A lysine on one strand of this lipocalin-like domain-containing protein from Daejeonella met three side chains of the starting nanobody at once: an aspartate, an asparagine and a phenylalanine. The effects below come from a model that predicts structures, so poses and outcomes alike are computed and may differ from real binding.

Target: MKSIIITLFISLTGTLSTFAQCEENAMLNTSKTNLADPSGEPIGVKDERTVLRFSKTAIMLNIDGVDRGELKIVSQSCNWTVPYKEGKSVIKAKLNDWDYTLTIEGKEGRVNLHVVKNESDDSILSMTVDKFEKMN

Starting nanobody: QVQLQESGGGLVQAGGSLRLSCAVSGIIFSEYDMYWYRQAPGKQRELVAIIFNNGSTNYADSAKGRFTISRDNTKNTVYLQMDNLKPEDTAVYYCNAKTFSGSYWGQGTQVTVSS

Modelled complex:
């Protein structure tokens, strides 16, 4: 009788922790907001200075020097190979009765922010990020 | 309480004009971007025009060259001047006030363009 050798490939998969970067106090600045309709068609560009201040639990929103609210972070994922420069964060947050998905992506020396207000007719927002950095 | 009230709709013959108004209360109007949408029977609501809080504007292709959006922040009012109206412009027109943290709708005003 010939013995059959079964080679078992064991794949080790682990749950990767989010990098500490997305739980750090950080600041993100933009100066121009591109608007698209919910289907992704461009509908306009607005010059405005947006400042997002991140903490573990919240995002403080300031537009043109005026505080516009505090988004409560519901969940987030972070995968940054170079902190604040290369990688991606996806943040689920709430303000009032609205759910938001914020996506921050850094690649090829550029950082972009994409914001969707879920279950609304509001525009999809995209912005080139002027500054994204840790705050002390 | 936030209120948006559209007015100025009605029946008009093709080639005619109407001016829609939307009076807004209960918000800091100068901080909001103002939108006009329309919805014809059996169709999805569609964007017509935007005026941003900085005064810049955007128009849907169907509105370019015929419609003009404007705002008066001293009267908390947004306007839609509609010229050279066509039967396909027949719809309920809605105003909408948006900021990042809020979105408010009016009840709508009917525009009917007869041939």
């Amino acid at each position: 009788m010939k013995s059959i050798i079964i080679t078992l490939f064991i794949s080790l998969t682990g749950t990767l922790s989010t990098f500490a970067q997305c739980e750090e106090n950080a600041m993100l600045n933009t100066s121009k907001t591109n608007l698209a309709d919910p289907s992704g068609e461009p509908i306009g560009v607005k010059d405005e200075r947006t400042v997002l201040r991140f903490s573990k639990t919240a995002i403080m929103l300031n537009i043109d020097g005026v505080d516009r609210g505090e988004l409560k972070i519901v969940s987030q994922s972070c995968n940054w190979t170079v902190p604040y420069k290369e990688g991606k964060s996806v943040i689920k947050a709430k303000l009032n009765d609205w759910d938001y998905t914020l996506t921050i992506e850094g690649k090829e020396g550029r950082v972009n922010l994409h914001v969707v207000k879920n279950e609304s007719d509001d525009s999809i927002l995209s912005m080139t990020v002027d500054k994204f950095e840790k705050m002390n | 309480q936030v209120q948006l009230q559209e007015s100025g709709g009605g029946l008009v013959q093709a080639g005619g004009s109407l001016r829609l108004s939307c009076a807004v209360s209960g918000i800091i109007f100068s901080e909001y971007d103002m939108y006009w949408y329309r919805q014809a029977p059996g169709k999805q609501r569609e964007l017509v025009a935007i005026i941003f809080n900085n005064g810049s504007t955007n128009y849907a292709d169907s509105a370019k060259g015929r419609f003009t959006i404007s705002r008066d922040n001293t009267k908390n009012t947004v306007y839609l001047q509609m010229d050279n109206l066509k039967p396909e412009d027949t719809a309920v027109y809605y105003c909408n006030a948006k900021t990042f943290s809020g979105s408010y709708w009016g009840q709508g005003t009917q525009v009917t363009v007869s041939s």

Numbering is sequential along each chain, and every replacement is in the binder.

The first step, T99L, replaced a CDR3 threonine that only grazed the target's Arg68 and Lys117. The variant's predicted association was on par with that of the starting design, which was retained. Leucine rested against Arg68, apparently adding little.

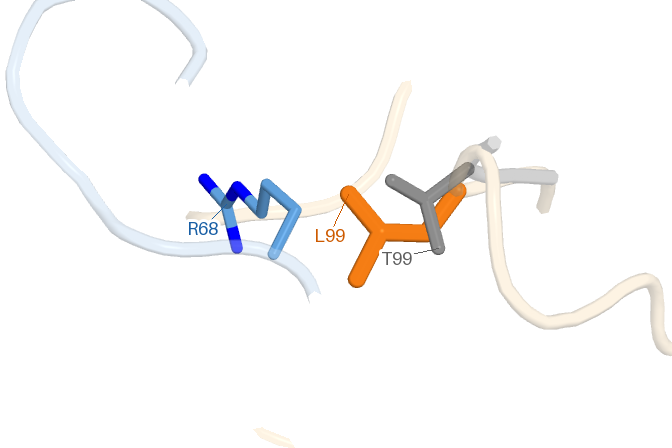
T99L beside the target's Arg68, with the old side chain gray, the new one orange and target residues blue. Here and below, any dashes link polar atoms that lie close in one sampled model; the text follows the consensus of the predictions, so the two can differ.

Next came D33Q and S101M. Asp33 in CDR1 formed a salt bridge with that lysine, the target's Lys46, while Ser101 in CDR3 lay against the target's Leu95 and hydrogen-bonded through its backbone to Asn96. Predicted binding was far worse, and no reliable pose emerged. Either the lost charge or the larger side chain at 101 could have been responsible.

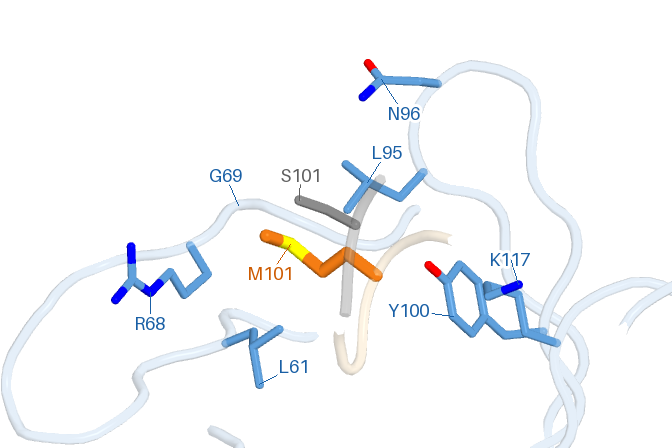
S101M among the target's Leu61, Leu95, Asn96 and Tyr100.

D33N and S101I revisited the same salt bridge and serine contacts. This complex was predicted to bind far less tightly than the starting one, and the model could not place the binder with confidence. Asparagine keeps aspartate's size without its charge, but the bulkier isoleucine was an equally possible cause.

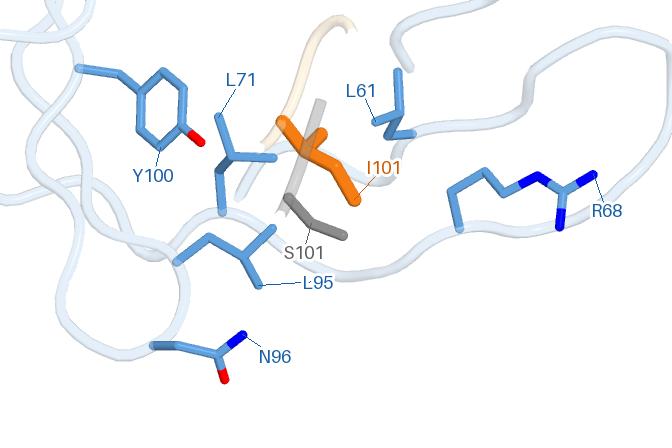
S101I near the target's Leu61, Leu95 and Tyr100.

The following step combined Y35R, I50W and N54D. The binder's Tyr35 brushed the target's Leu35 and Ser123, and in CDR2, Ile50 sat against the target's Ile43 while Asn54 skimmed its Asp47. The modelled complex was far less stable, with no trustworthy pose. Tryptophan might have crowded Ile43, and either new charge might have been poorly accommodated.

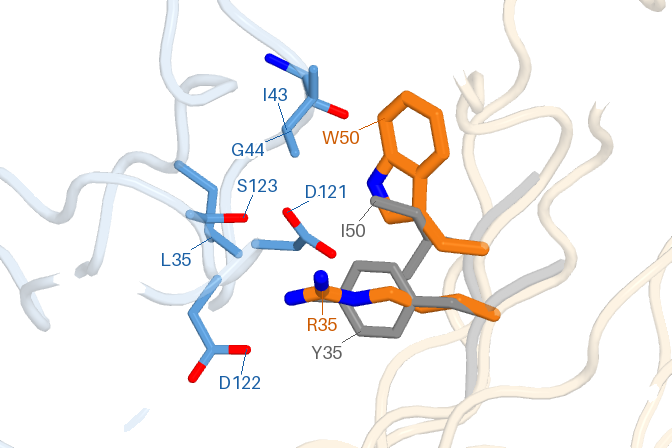
Y35R and I50W, laid onto the earlier pose, near the target's Leu35, Ile43 and Ser123.

F100V and S103N both lay in CDR3. Phe100 contacted the target's Leu61, Leu71, Tyr100, Val115 and Leu125, with backbone hydrogen bonds to Tyr100 and Lys117; Ser103 hardly reached the target's Trp98 and Asp122. The pair was predicted to favor complex formation and became the best design so far. Valine touched Leu61, Leu95 and Tyr100, keeping the backbone bond to the last. Asn103 lay against Trp98 and Asp122 and hydrogen-bonded to Asp121 and Asp122, although the binder's Lys98 lost its salt bridge to Asp122. An amide plausibly suits this acidic loop, but neither replacement was tested alone.

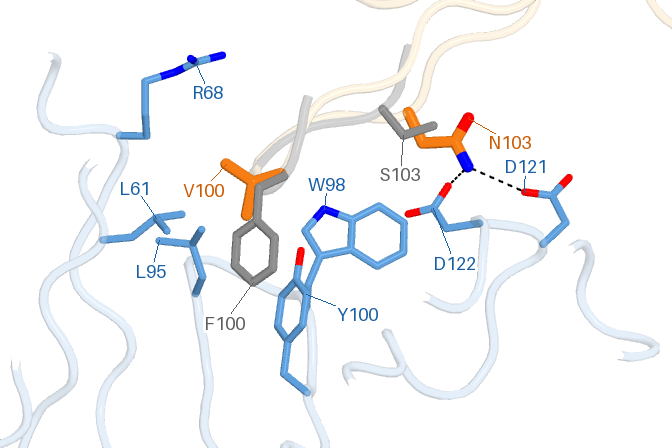
F100V and S103N with the target's Leu61, Leu95, Trp98, Tyr100, Asp121 and Asp122.

E31D shortened a CDR1 glutamate that, in this new design, leaned on the target's Arg68 and made a backbone hydrogen bond to it. The variant was expected to outbind the best design so far and took its place. Aspartate formed a salt bridge with Arg68, suggesting that the shorter chain positioned its charge better here.

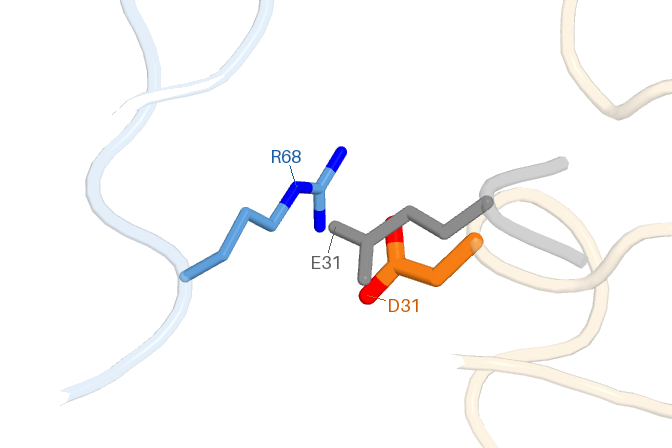
E31D beside the target's Arg68.

D31S, D33E and N58Q then altered the partners of the target's Arg68 and Lys46, plus a CDR2 asparagine that hydrogen-bonded to the target's Ile43 backbone and touched Gly44. Predicted association was strongly disfavored relative to the best design so far, and the pose was uncertain. Serine cannot form a salt bridge, and the other two replacements lengthened side chains whose reach may already have been suitable.

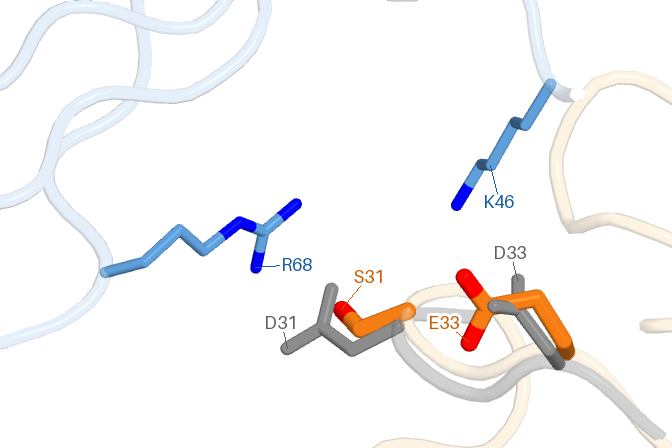
D31S and D33E, laid onto the earlier pose, with the target's Lys46 and Arg68.

Another step joined D33Y, S101L and N103R. Asp33 paired with the target's Lys46, Ser101 touched Leu95 and now made its backbone bond to Trp98, and Asn103 engaged Asp121 and Asp122. Computed binding was much worse, without a dependable pose. Arginine might seem a natural partner for the acidic loop, but any benefit could have been masked by the lost salt bridge or added bulk.

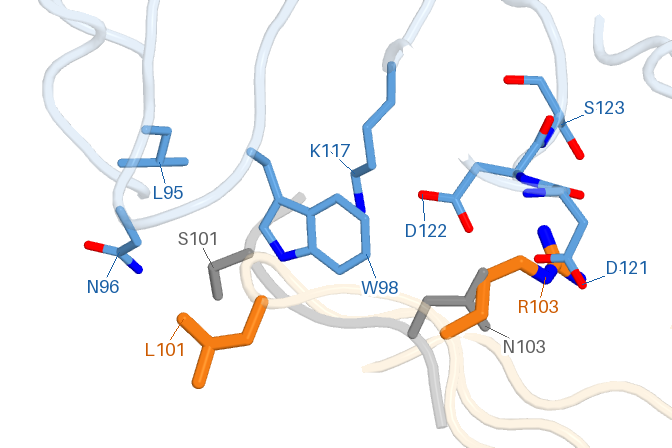
N103R and S101L, laid onto the earlier pose, near the target's Leu95, Trp98, Asp121 and Asp122.

N54Y, V100D and S101V followed. Asn54 now hydrogen-bonded to the backbone of the target's Asp47, Val100 sat against the target's Leu61, Leu95 and Tyr100, and Ser101 adjoined Leu95 and Trp98. The variant was predicted to bind far less tightly, and its placement was unresolved. Putting a carboxylate among hydrophobic side chains was one likely cost.

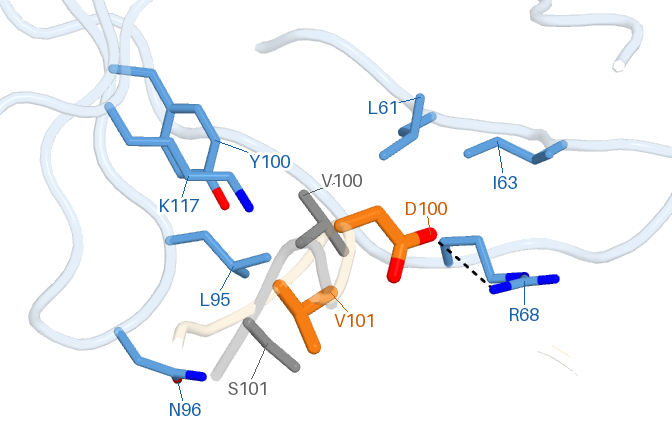
V100D and S101V among the target's Leu61, Ile63, Leu95 and Tyr100.

D31E and S101L restored glutamate opposite the target's Arg68 and enlarged the serine beside its Leu95 and Trp98. The predicted complex was far less stable. Glu31 kept the salt bridge, and Leu101 reached the target's Leu61, Leu71, Leu95 and Tyr100, but Val100 lost Leu95 and Asn103 lost its bond to Asp121. Glutamate had previously carried a smaller penalty, so leucine probably did much of the harm, perhaps by shifting CDR3.

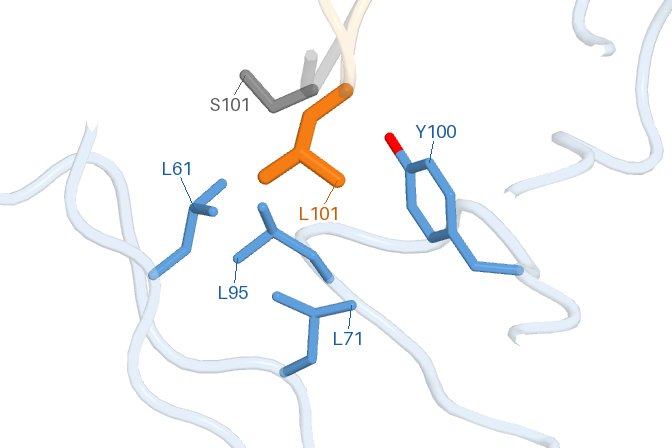
S101L with the target's Leu61, Leu71, Leu95 and Tyr100, the old binder laid onto the new pose.

N54Y and N103M replaced two asparagines, hydrogen-bonded respectively to the target's Asp47 backbone and to its Asp121 and Asp122. Together they were predicted to strongly disfavor complex formation. Tyrosine kept the backbone bond and lay against Lys46 and Asp47, while methionine retained only the contact with Trp98. The binder's Asn53 and Trp105 also lost hydrogen bonds to Lys46 and Asp121. The added packing apparently could not repay these polar losses.

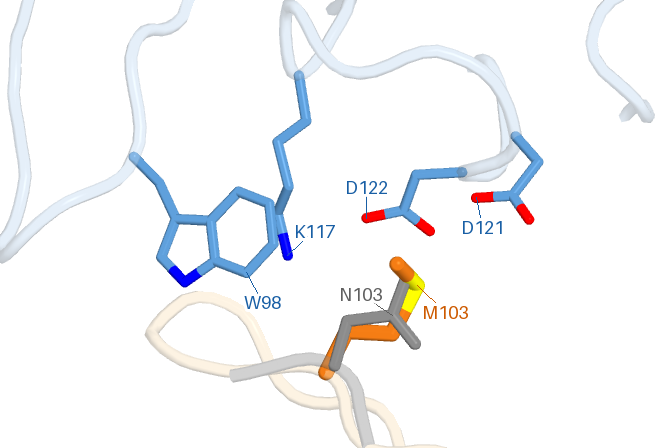
N103M near the target's Trp98, Asp121 and Asp122.

Y35K changed just the CDR1 tyrosine that lightly touched the target's Leu35 and Ser123. In the prediction, this binder fell far short of the best design so far and had no convincing pose. Such sparse contacts do not explain the loss; the ring may support the binder's own surface, or a charge may be unwelcome there.

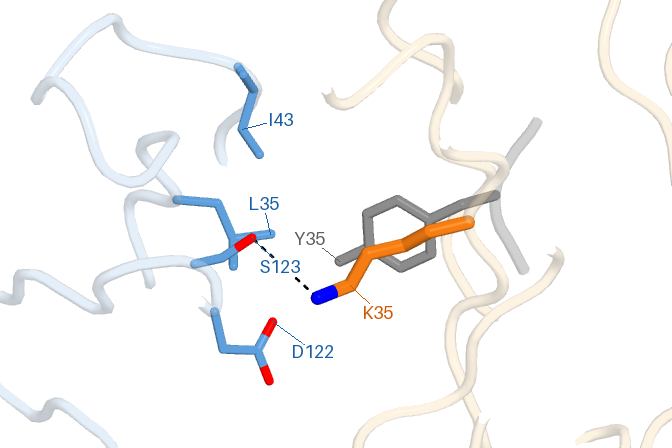
Y35K near the target's Leu35, Ile43 and Ser123.

F52M and S101T replaced the CDR2 ring lying across the target's Leu35, Val45 and Lys46, and the serine beside its Leu95 and Trp98. Predicted association was disfavored relative to the best design so far. Threonine preserved serine's contacts, whereas methionine touched only Gly44 and Lys46. The binder's Asn53 and Asn54 lost their hydrogen bonds and Val100 lost Leu95, despite new contacts from Tyr35 and Gly102. The ring may help seat CDR2, though threonine could have contributed.

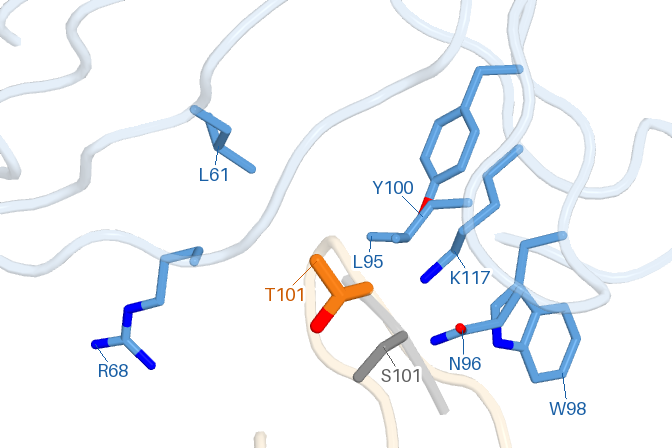
S101T near the target's Leu95, Asn96 and Trp98.

D31A, F52L and S101Q altered that same ring and serine, along with the aspartate paired with the target's Arg68. Binding was predicted to be far worse, and no pose was well supported. Losing a charge, losing a flat packing surface and enlarging position 101 were all plausible causes.

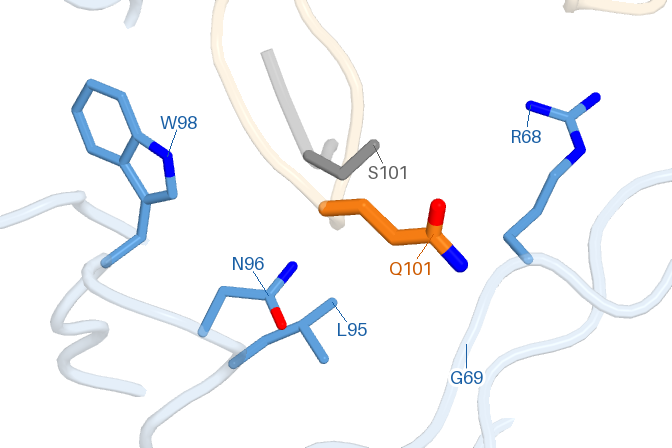
S101Q near the target's Arg68, Leu95, Asn96 and Trp98.

I28T, T99L and G102D came next. Ile28 in CDR1 had no consistent target contact, Thr99 made a backbone hydrogen bond to the target's Lys117, and Gly102 grazed Trp98 and Lys117. This variant was predicted to bind more tightly and became the best design so far. Leu99 rested on Arg68, while Thr28 and Asp102 made no lasting contacts. Ser101 gained bonds to Asn96 and Lys117, and Asp33 added packing against Lys46, although Val100 lost its Leu95 contact and its backbone bond to the target's Tyr100. T99L alone had been neutral in the starting design, so the gain may reflect a resettling of CDR3 that cannot be credited to one replacement.

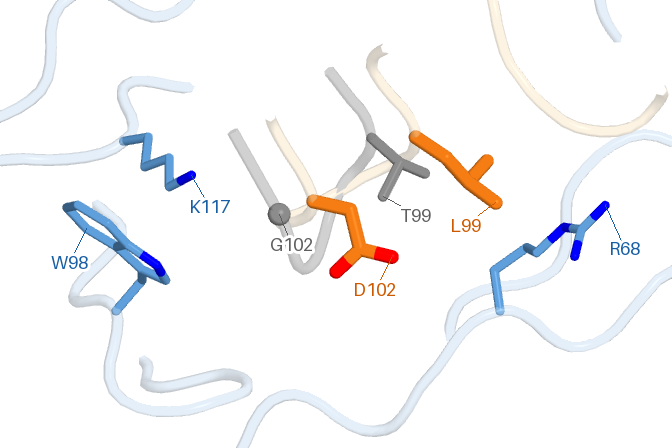
T99L and G102D near the target's Arg68, Trp98 and Lys117.

Y35L, F52Y and N54Q changed the tyrosine near the target's Leu35 and Ser123, the ring over its Leu35, Val45 and Lys46, and the asparagine bonded to its Asp47 backbone. The modelled complex was far less stable, and the binder's position was unclear. Even conservative changes in CDR2 may have disturbed the fit, though losing Tyr35 might have sufficed.

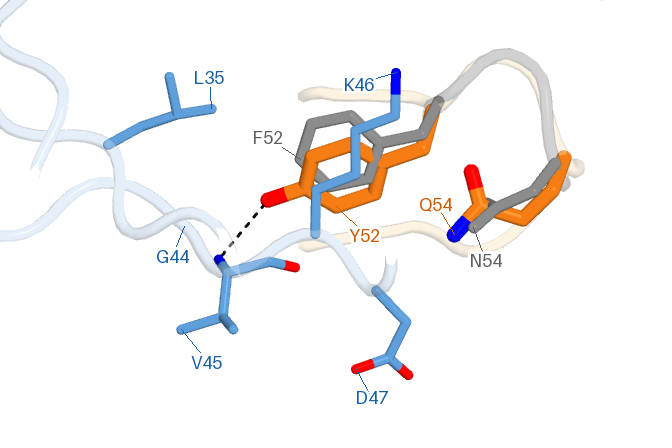
F52Y and N54Q along the target's Leu35, Val45, Lys46 and Asp47.

The best design overall carried I28T, E31D, T99L, F100V, G102D and S103N. It was predicted to bind far better than the start, with a confidently modelled interface.

Final nanobody: QVQLQESGGGLVQAGGSLRLSCAVSGITFSDYDMYWYRQAPGKQRELVAIIFNNGSTNYADSAKGRFTISRDNTKNTVYLQMDNLKPEDTAVYYCNAKLVSDNYWGQGTQVTVSS

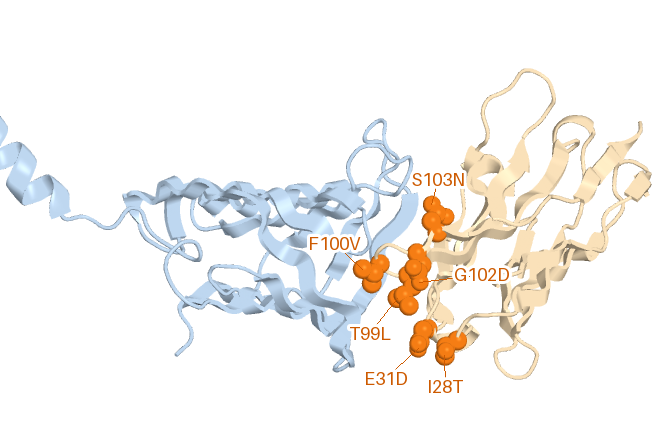
The final complex, with the target pale blue, the binder pale orange and side chains differing from the start as orange spheres.

On this target, the predictions favor aspartates at binder positions 31 and 33, facing the target's Arg68 and Lys46. Along the target strand from Ile43 to Asp47, they favor hydrophobic packing from the binder's Leu47, Ile50 and Phe52, with hydrogen bonds from Asn53, Asn54 and Asn58. In CDR3, they favor a compact hydrophobic residue at 100 against the target's Leu61, a small serine at 101 beside Leu95 and Asn96, and an amide at 103 for Asp122; leucine at 99 fits against Arg68. They argue against replacing the binder's Asp33 or Phe52, enlarging Ser101, putting a charge at 100 or exchanging Tyr35 for a basic residue. Most of these preferences rest on combined replacements, and only E31D and Y35K shifted the prediction on their own.